# A nanobody against a guanylate kinase-like domain

The starting design is a nanobody that lies along a helix of its target, a guanylate kinase-like domain-containing protein from the Parcubacteria group.

Target: MEAVTVKQVVVIAGPSGSGKNVVINEILKRYPNCARLVTATTRAMRPGEQEGVDYYFMSQEQFDEQLSAGNILEHRFVPALNTYYGTYLPDLAKRMSEGKIVFAQVDIEGARLLKSRYGATTIFIMPESLEQFRARLHVRNPEWSEIEFKARMKVTEQELHEHAPQYDYRIVNADGKLEDTLREVVEIMQKEGYNLST

Starting nanobody: QVQLVESGGGLVQPGRSLRLSCAASGYNISRSIMAWYRQAPGKQRELVASITTTGDTDYADSVKGRFTISRDNGKNTVYLQMNSLKPEDTAVYYCNVLSRDYWGQGTQVTVSS

A model of the two together, with the target as the first chain:
């Protein structure tokens, strides 16, 4: 019997608007043994949502306790919703114990941690061009002023120049080429020793 | 734990100046593009100034020539110098790590005679 360490954590990163969510969602539809890392949130559960499935719903105090305990890898605040969201490491442990391949969306620092701790393969989703990225960003954020778009473009430039080279793989997600992007991700995962099943 | 704490707001007369500070802890701002936003009552939060890791700045047209953003990476602090203040500058001012959506609690600036 072959003694093989099977990888269970994949990092998908990329600038906002690069299509990383679409890539993950399509893989989850096609591979039942894949799961997305479930996020902690401070907002109330909505009708139809389930604890530990859609989110881990926490009070602000509980969220702060988890953050202090080192259980939240990264967090962000969304002012329009008055809500915190955080990458929840105890969910990672749970999904791995269930035999899942877990997709995590984190920045470069989180990617380094997941790579060092879990042997995660790290993949950065590249926009085809800055023009493609701007077009996608406009559709998603029609309320932003031109100076906001300009500042967000500068963030993308930093990510592409400073962060993307530090990931194991970089995949261009061109308009109309989602199937090629998905094929590349699956090929990388197979090469890296993930046990994908259909 | 990441914290951004804004200070330096207050009530001032038109034409006066204020200097806002944003002290960060639990995060090294030298790695990030920093921004100041403002939100007036009943308005959407708007970006007023940004500064890159290399010191390049940009400003909303409404504040250009009057406001100056700067950073002191050694003190892990970002500043907004606000000159020639107008009543329409009245707002809560927020510091932001642009790529990470880390926000401060805000500091009130009121420009009124």
């Amino acid at each position: 019997m072959e003694a093989v360490t099977v990888k269970q954590v994949v990092v998908i990163a990329g600038p906002s608007g690069s299509g990383k969510n679409v890539v993950i969602n399509e893989i989850l539809k096609r591979y039942p043994n894949c799961a997305r890392l479930v996020t902690a949130t401070t907002r109330a559960m909505r009708p139809g949502e389930q604890e530990g499935v859609d989110y881990y719903f926490m009070s602000q105090e509980q969220f702060d306790e988890q953050l202090s305990a080192g259980n939240i890898l990264e967090h962000r605040f969304v002012p329009a919703l008055n809500t915190y969201y955080g990458t929840y490491l105890p969910d990672l442990a749970k999904r791995m114990s269930e035999g899942k391949i877990v997709f995590a969306q984190v920045d470069i620092e989180g990617a380094r941690l997941l790579k060092s701790r879990y042997g995660a393969t790290t993949i950065f989703i590249m926009p085809e061009s800055l023009e493609q990225f701007r077009a996608r960003l406009h559709v998603r954020n029609p309320e932003w002023s031109e100076i906001e778009f300009k500042a967000r473009m500068k963030v993308t430039e930093q990510e592409l120049h400073e962060h993307a080279p530090q990931y194991d793989y970089r995949i261009v997600n061109a308009d109309g080429k989602l199937e090629d992007t998905l094929r590349e991700v699956v090929e990388i995962m197979q090469k890296e020793g993930y046990n994908l099943s259909t | 734990q990441v914290q951004l704490v804004e200070s330096g707001g207050g009530l001032v007369q038109p034409g006066r100046s204020l200097r806002l500070s944003c002290a960060a802890s639990g995060y090294n701002i030298s790695r990030s593009i920093m921004a100041w936003y403002r939100q007036a009552p009943g308005k959407q939060r708007e970006l007023v100034a940004s500064i890159t890791t290399t010191g390049d700045t940009d400003y909303a047209d409404s504040v250009k020539g009057r406001f100056t953003i700067s950073r002191d990476n050694g003190k892990n602090t970002v500043y907004l110098q606000m000159n020639s203040l107008k009543p329409e500058d009245t707002a809560v001012y927020y510091c932001n790590v642009l790529s990470r959506d880390y926000w401060g609690q805000g500091t009130q600036v009121t420009v009124s005679s």

Residues are numbered sequentially along each chain, not by an antibody scheme. The structures here are computed, and every statement about binding is a prediction drawn from them, not a measurement.

The helix runs through target residues I147 to V155, where it meets the binder's I33, Y37, L47 and L98. Around it, binder residues R31, D58, R100 and D101 form salt bridges with the target's E109, K150, D107 and R152, respectively. To one side, the binder's Y102 and W103 rest against a target strand at H75 and F77.

## The charged rim and the helix face

Binder D58, in CDR2, pairs with target K150, while R100, in CDR3, pairs with target D107. What happens when D58Q and R100N neutralize both?

Prediction: the variant scores about level with the start, which stays the best design so far. Q58 lies against target I147 and K150, and N100 hydrogen-bonds to D107. These neutral contacts may make up for the lost salt bridges.

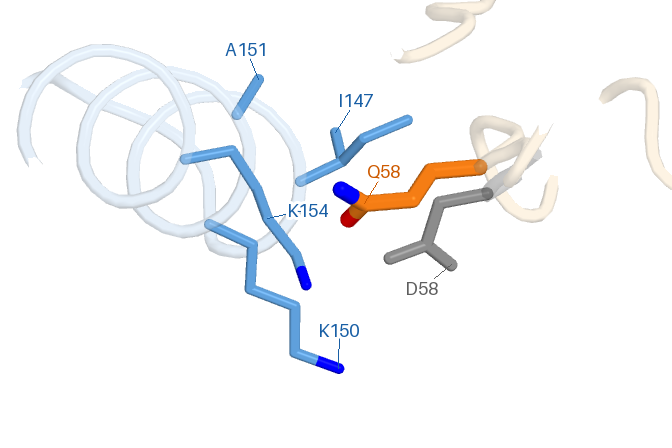
D58Q beside target I147, K150, A151 and K154, with the old side chain gray, the new one orange and target residues blue. In every panel, a dashed line is a polar contact in that particular model; only those that persist from model to model count as bonds in the text.

What does D58Q do alone, replacing the partner of target K150?

Prediction: the modelled interaction gets weaker. Q58 again touches target I147 and K150 but offers no opposite charge. The salt bridge seems useful, and N100 apparently offset its loss in the previous variant.

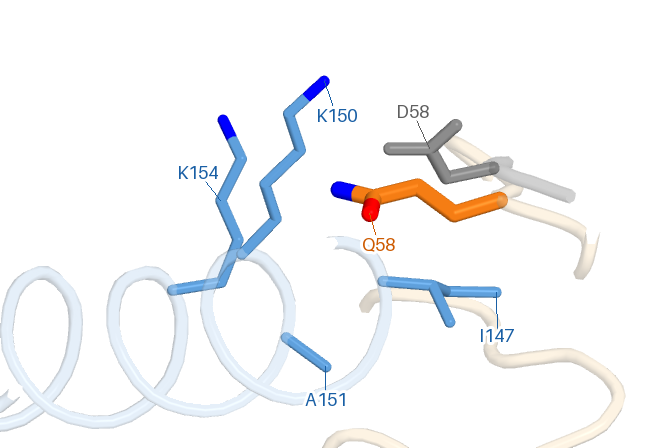
D58Q with target I147, K150, A151 and K154.

Binder S50, in CDR2, only grazes target A151, and D101, in CDR3, pairs with target R152. How do two aromatic substitutions, S50F and D101Y, fare?

Prediction: they are expected to enhance affinity, and this becomes the best design so far. F50 covers target I147, K150, A151 and K154, whose lysine stems offer nonpolar surface. Y101 lies against target R76 and R152 and hydrogen-bonds to the latter. Broader contact probably helps, though neither substitution can take the credit alone.

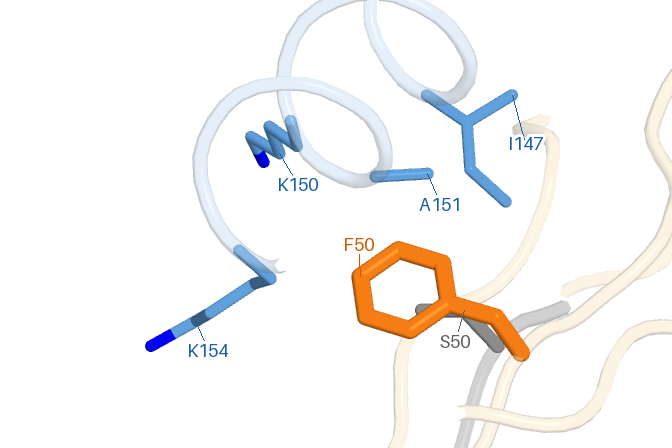
S50F facing target I147, K150, A151 and K154.

## CDR3 and the neighboring loops

Binder S99 sits against target V155. Is there room for a ring, as in S99Y?

Prediction: this variant scores below the best design so far. Y99 adds contact with target R152, and binder D56 gains a salt bridge to target K154. However, binder R45 leaves target P79, and W103 loses its hydrogen bond to the backbone of target F77. The bulk may shift the whole nanobody.

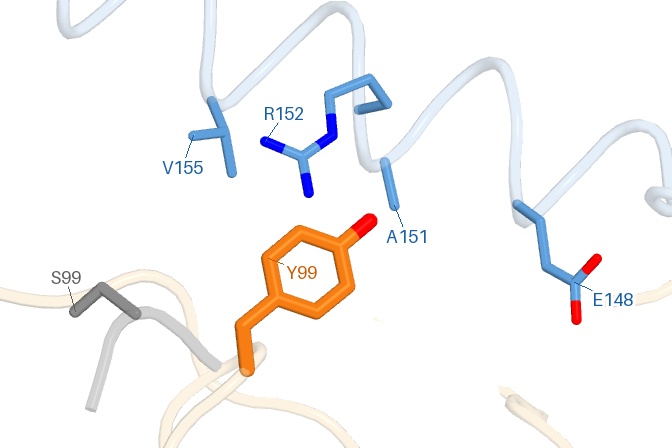
S99Y near target E148, A151, R152 and V155, with the old binder laid onto the new pose.

D58E lengthens the acid paired with target K150, and Y101V shrinks the residue against target R76 and R152. What is the net effect?

Prediction: the pair is predicted to weaken binding. E58 keeps the salt bridge, but V101 merely brushes target H75, and the binder's W103 loses its hydrogen bond. Valine's short reach is a plausible cause, although it is not tested alone.

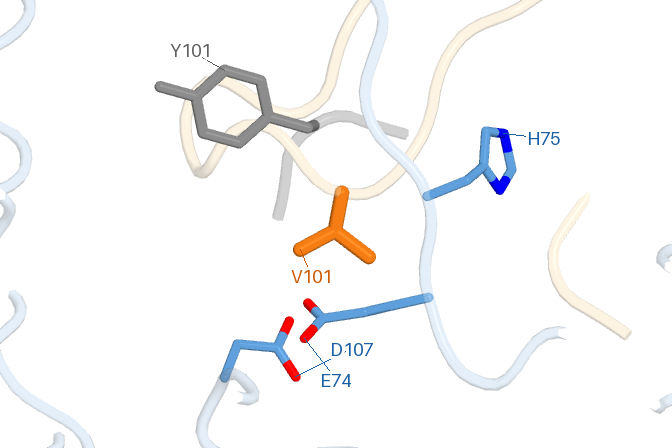
Y101V with target E74, H75 and D107, the old binder superimposed on the new pose.

In CDR1, binder I33 touches target K154 and V155, while Y59 in CDR2 hardly reaches target I147. Does trimming them with I33V and Y59S matter?

Prediction: the modelled interaction is essentially unchanged, and neither is kept. V33 retains the same partners and S59 stays peripheral, so the removed atoms probably contribute little.

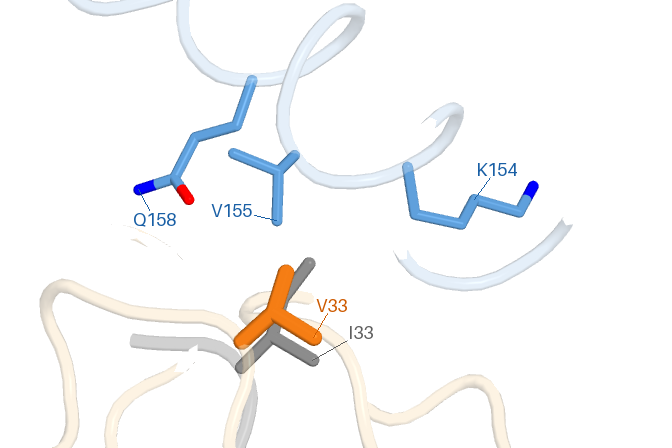
I33V beside target K154, V155 and Q158.

F50Y adds a hydroxyl to the ring over target I147 to K154, and Y101R puts a positive charge where tyrosine meets target R76 and R152. How does this compare?

Prediction: it scores about the same and is not carried forward. Y50 preserves the ring's contacts. R101 forms a salt bridge with target E148 but sits near the like-charged R152, so attraction and repulsion may cancel.

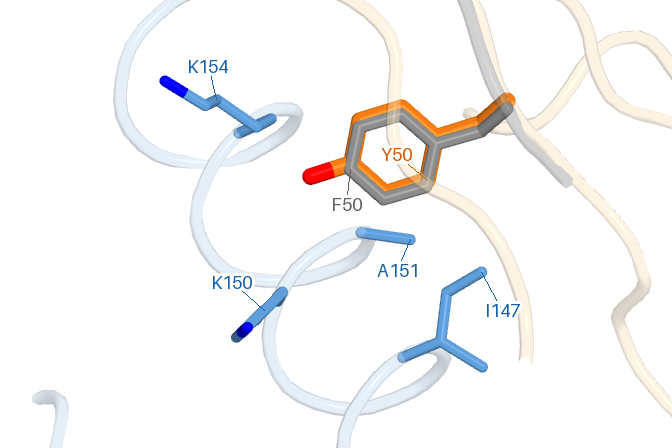
F50Y with target I147, K150, A151 and K154.

## Where CDR2 and CDR3 meet the target

Binder L98 nestles against target A151 and V155. What does the larger L98F do?

Prediction: it is expected to reduce affinity. F98 finds no new partners, and binder R31 ends up near the like-charged target R112. A rigid ring may fit this spot poorly, though the contacts say little about why.

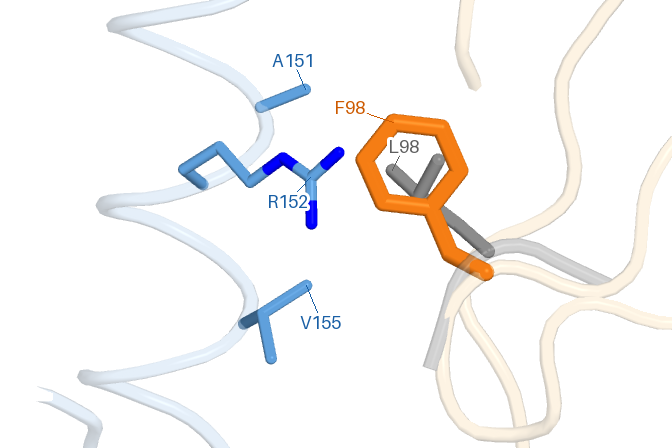
L98F against target A151, R152 and V155.

Now L98F, beside target A151 and V155, is combined with F50N, which swaps the ring over I147 to K154 for a small amide. What follows?

Prediction: the modelled interaction gets much weaker. N50 only skims the helix, and although binder W103 gains contact with target Y84, it loses its hydrogen bond to F77. Binder R45 also leaves target P79, suggesting a disturbance across the interface.

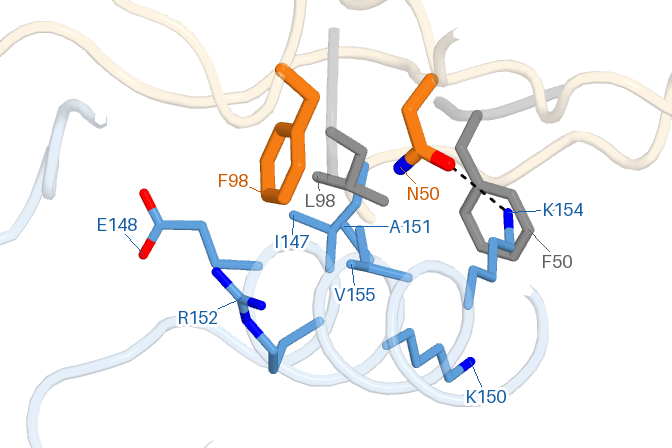
L98F and F50N along target I147, E148, K150, A151, R152, K154 and V155.

L98I moves the branch point of the residue on target A151 and V155, while R100M removes the charge facing target D107. Are these tolerated?

Prediction: the variant scores below the best design so far. I98 keeps only target V155, M100 just grazes target F77, and binder W103 loses its hydrogen bond. Either substitution could be responsible, since isoleucine covers less of the helix and methionine is a poor partner for an acid.

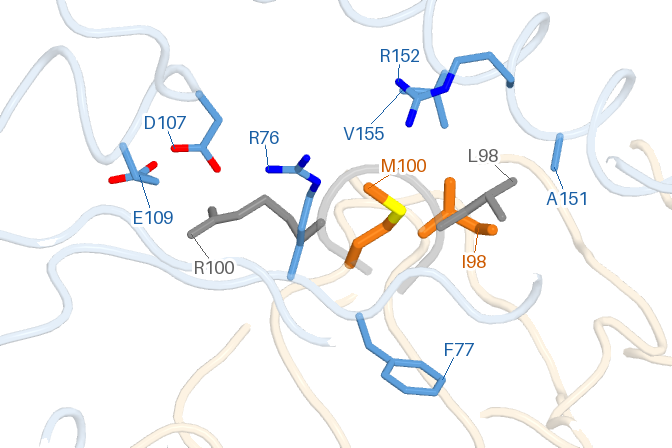
R100M and L98I with target R76, F77, D107, E109, A151, R152 and V155.

What about F50N alone, taking the ring off target I147, K150, A151 and K154 while L98 stays?

Prediction: expected affinity holds about steady, and F50 is retained. N50 hydrogen-bonds to target K154, while binder A60 and L98 pick up contacts with target I147 and R152. A polar contact can apparently stand in for the ring, so the earlier large loss seems to depend on combining it with L98F.

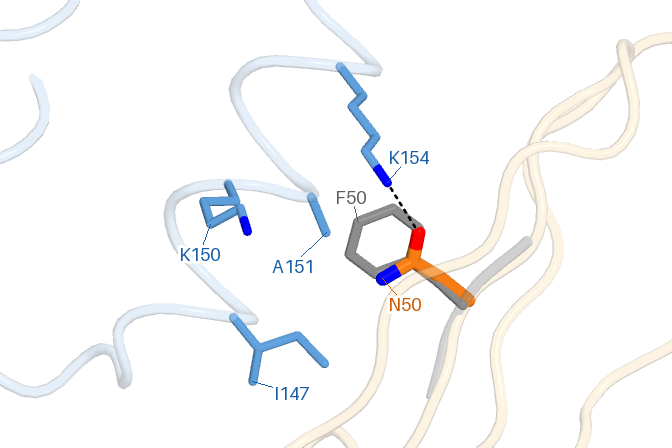
F50N facing target I147, K150, A151 and K154.

F50M puts a flexible chain in place of that same ring, and Y102R replaces the CDR3 tyrosine resting on target H75. How do they fare together?

Prediction: they are predicted to weaken binding greatly. M50 touches only target A151, and R102 goes to target Q60 and Y84. Binder R45, Y101 and W103 all lose contacts around the strand. Both regions appear to suffer, and the blame cannot be divided.

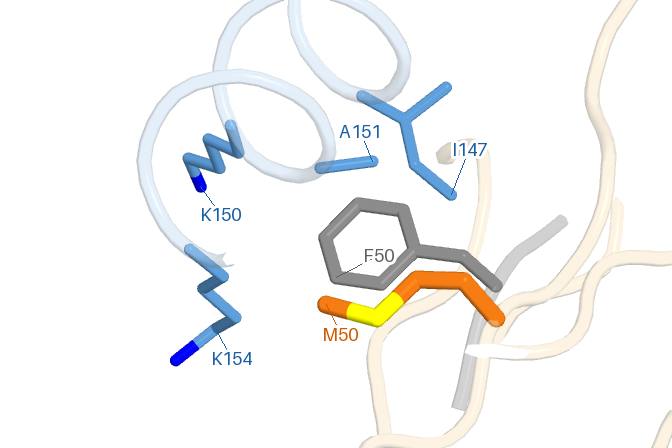
F50M with target I147, K150, A151 and K154.

R100H changes the partner of target D107, and Y101E sets an acid against target R76 and R152. Where does this variant land?

Prediction: roughly level with the best design so far, which stands. H100 hydrogen-bonds to D107, while E101 touches R76 and forms a salt bridge with R152. Each position keeps a suitable polar partner, which may explain the tie.

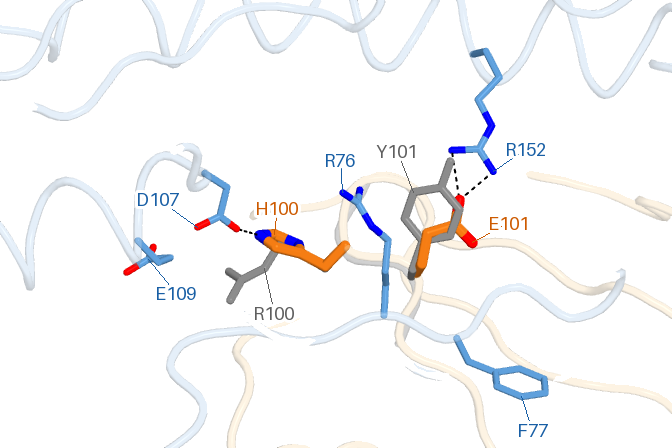
R100H and Y101E among target R76, F77, D107, E109 and R152.

What does a backbone-constraining proline do in L98P, where leucine meets target A151 and V155?

Prediction: the modelled interaction scarcely changes, and leucine stays. P98 makes only faint contact with target R152 and V155, so the contacts do not explain the result. This position may accept lost bulk more readily than added bulk.

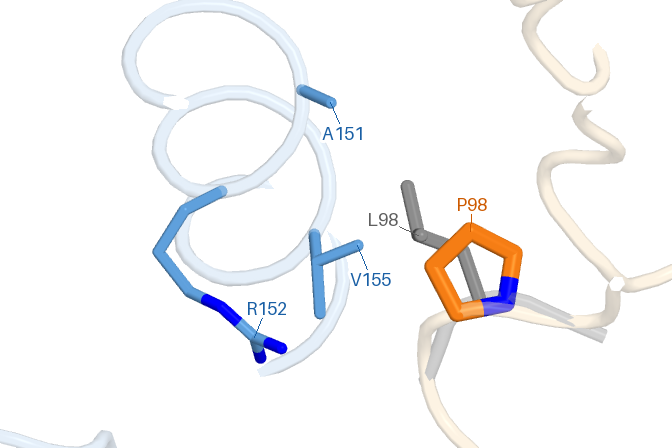
L98P near target A151, R152 and V155.

F50S restores the original serine facing target I147 to K154, and L98F enlarges the residue on A151 and V155. Can one ring substitute for the other?

Prediction: this variant scores far below the best design so far. F98 adds target R152, but S50 hardly reaches the helix. Binder R45 leaves target P79 and W103 loses its hydrogen bond. As with asparagine, a small residue at 50 seems to worsen the cost of F98.

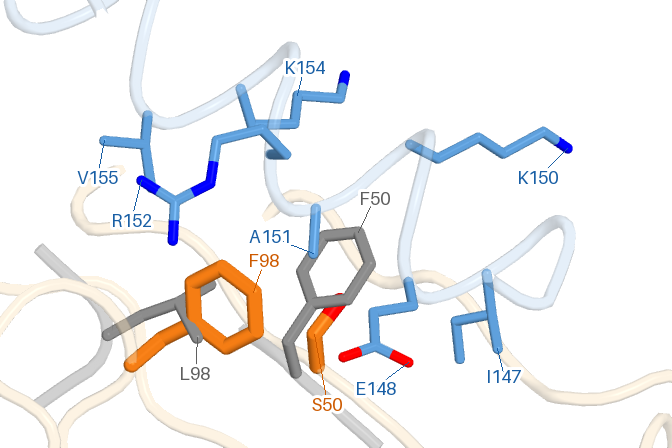
L98F and F50S along target I147, E148, K150, A151, R152, K154 and V155.

## The acidic patch and CDR1

Binder R100 lies against target D107 and forms a salt bridge with it. Does R100K, which keeps the charge, make a difference?

Prediction: it is predicted to strengthen binding and becomes the best design so far. K100 pairs with both target D107 and E109, and binder L98 regains contact with target R152. Lysine's compact charged tip probably sits better between the acids than arginine's broad one.

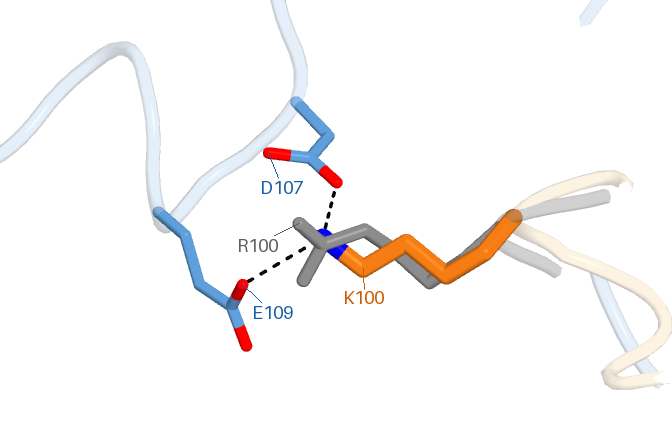
R100K with target D107 and E109.

Binder R31 has a backbone hydrogen bond with target Q158, and Y101 contacts target R76 and R152. What do R31Y and Y101V do to this design?

Prediction: they are expected to reduce affinity sharply. Y31 keeps the backbone bond, but V101 only brushes target R76 and F77. Binder Y37 loses target E148, and L98 loses its backbone bond with target R152. Both variants containing V101 fall back, which casts suspicion on valine without isolating it.

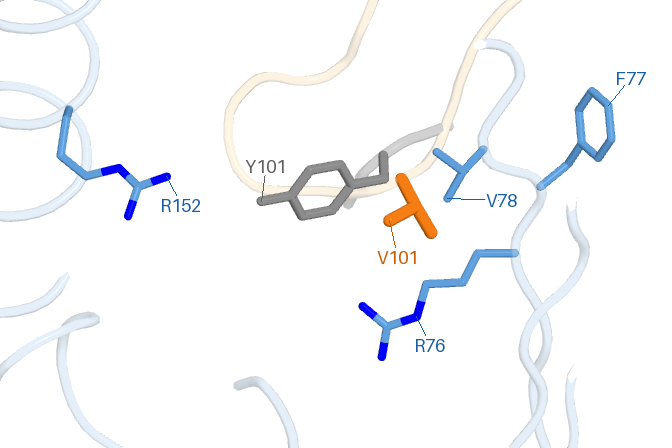
Y101V beside target R76, F77, V78 and R152.

## The whole interface

The best design overall carries S50F, D101Y and R100K. It scores far above the start, with a confidently predicted interface.

Final nanobody: QVQLVESGGGLVQPGRSLRLSCAASGYNISRSIMAWYRQAPGKQRELVAFITTTGDTDYADSVKGRFTISRDNGKNTVYLQMNSLKPEDTAVYYCNVLSKYYWGQGTQVTVSS

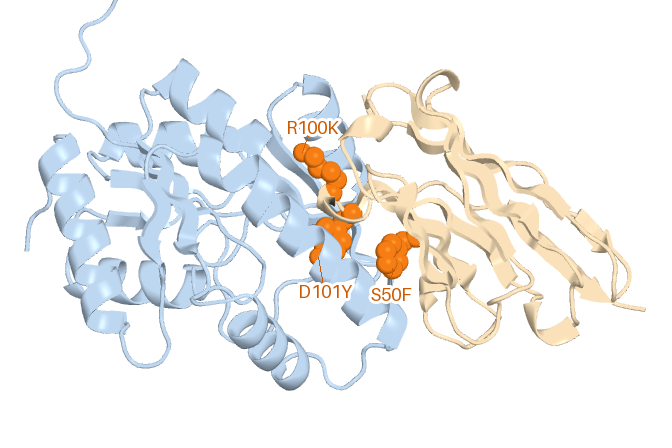
The final complex, with the target pale blue, the binder pale orange and side chains that differ from the start as orange spheres.

Along the target helix, the predictions favor an aromatic ring at binder position 50, although asparagine does about as well when L98 is present. They favor leucine or proline over phenylalanine at 98, and serine over tyrosine at 99. Binder I33, Y37 and L47 complete this face.

At the rim, the predictions favor an acid at 58 for target K150 and lysine at 100 for target D107 and E109. Position 101 appears to want a side chain able to make polar contacts near target R152, with tyrosine in the best design.

The computed results argue against added bulk at 98 or 99, especially F98 with a small residue at 50. Less certainly, they disfavor methionine at 100, valine at 101, and M50 combined with R102. Many weaker variants also lose the hydrogen bond from binder W103 to target F77, so the predictions favor keeping that edge of the interface seated.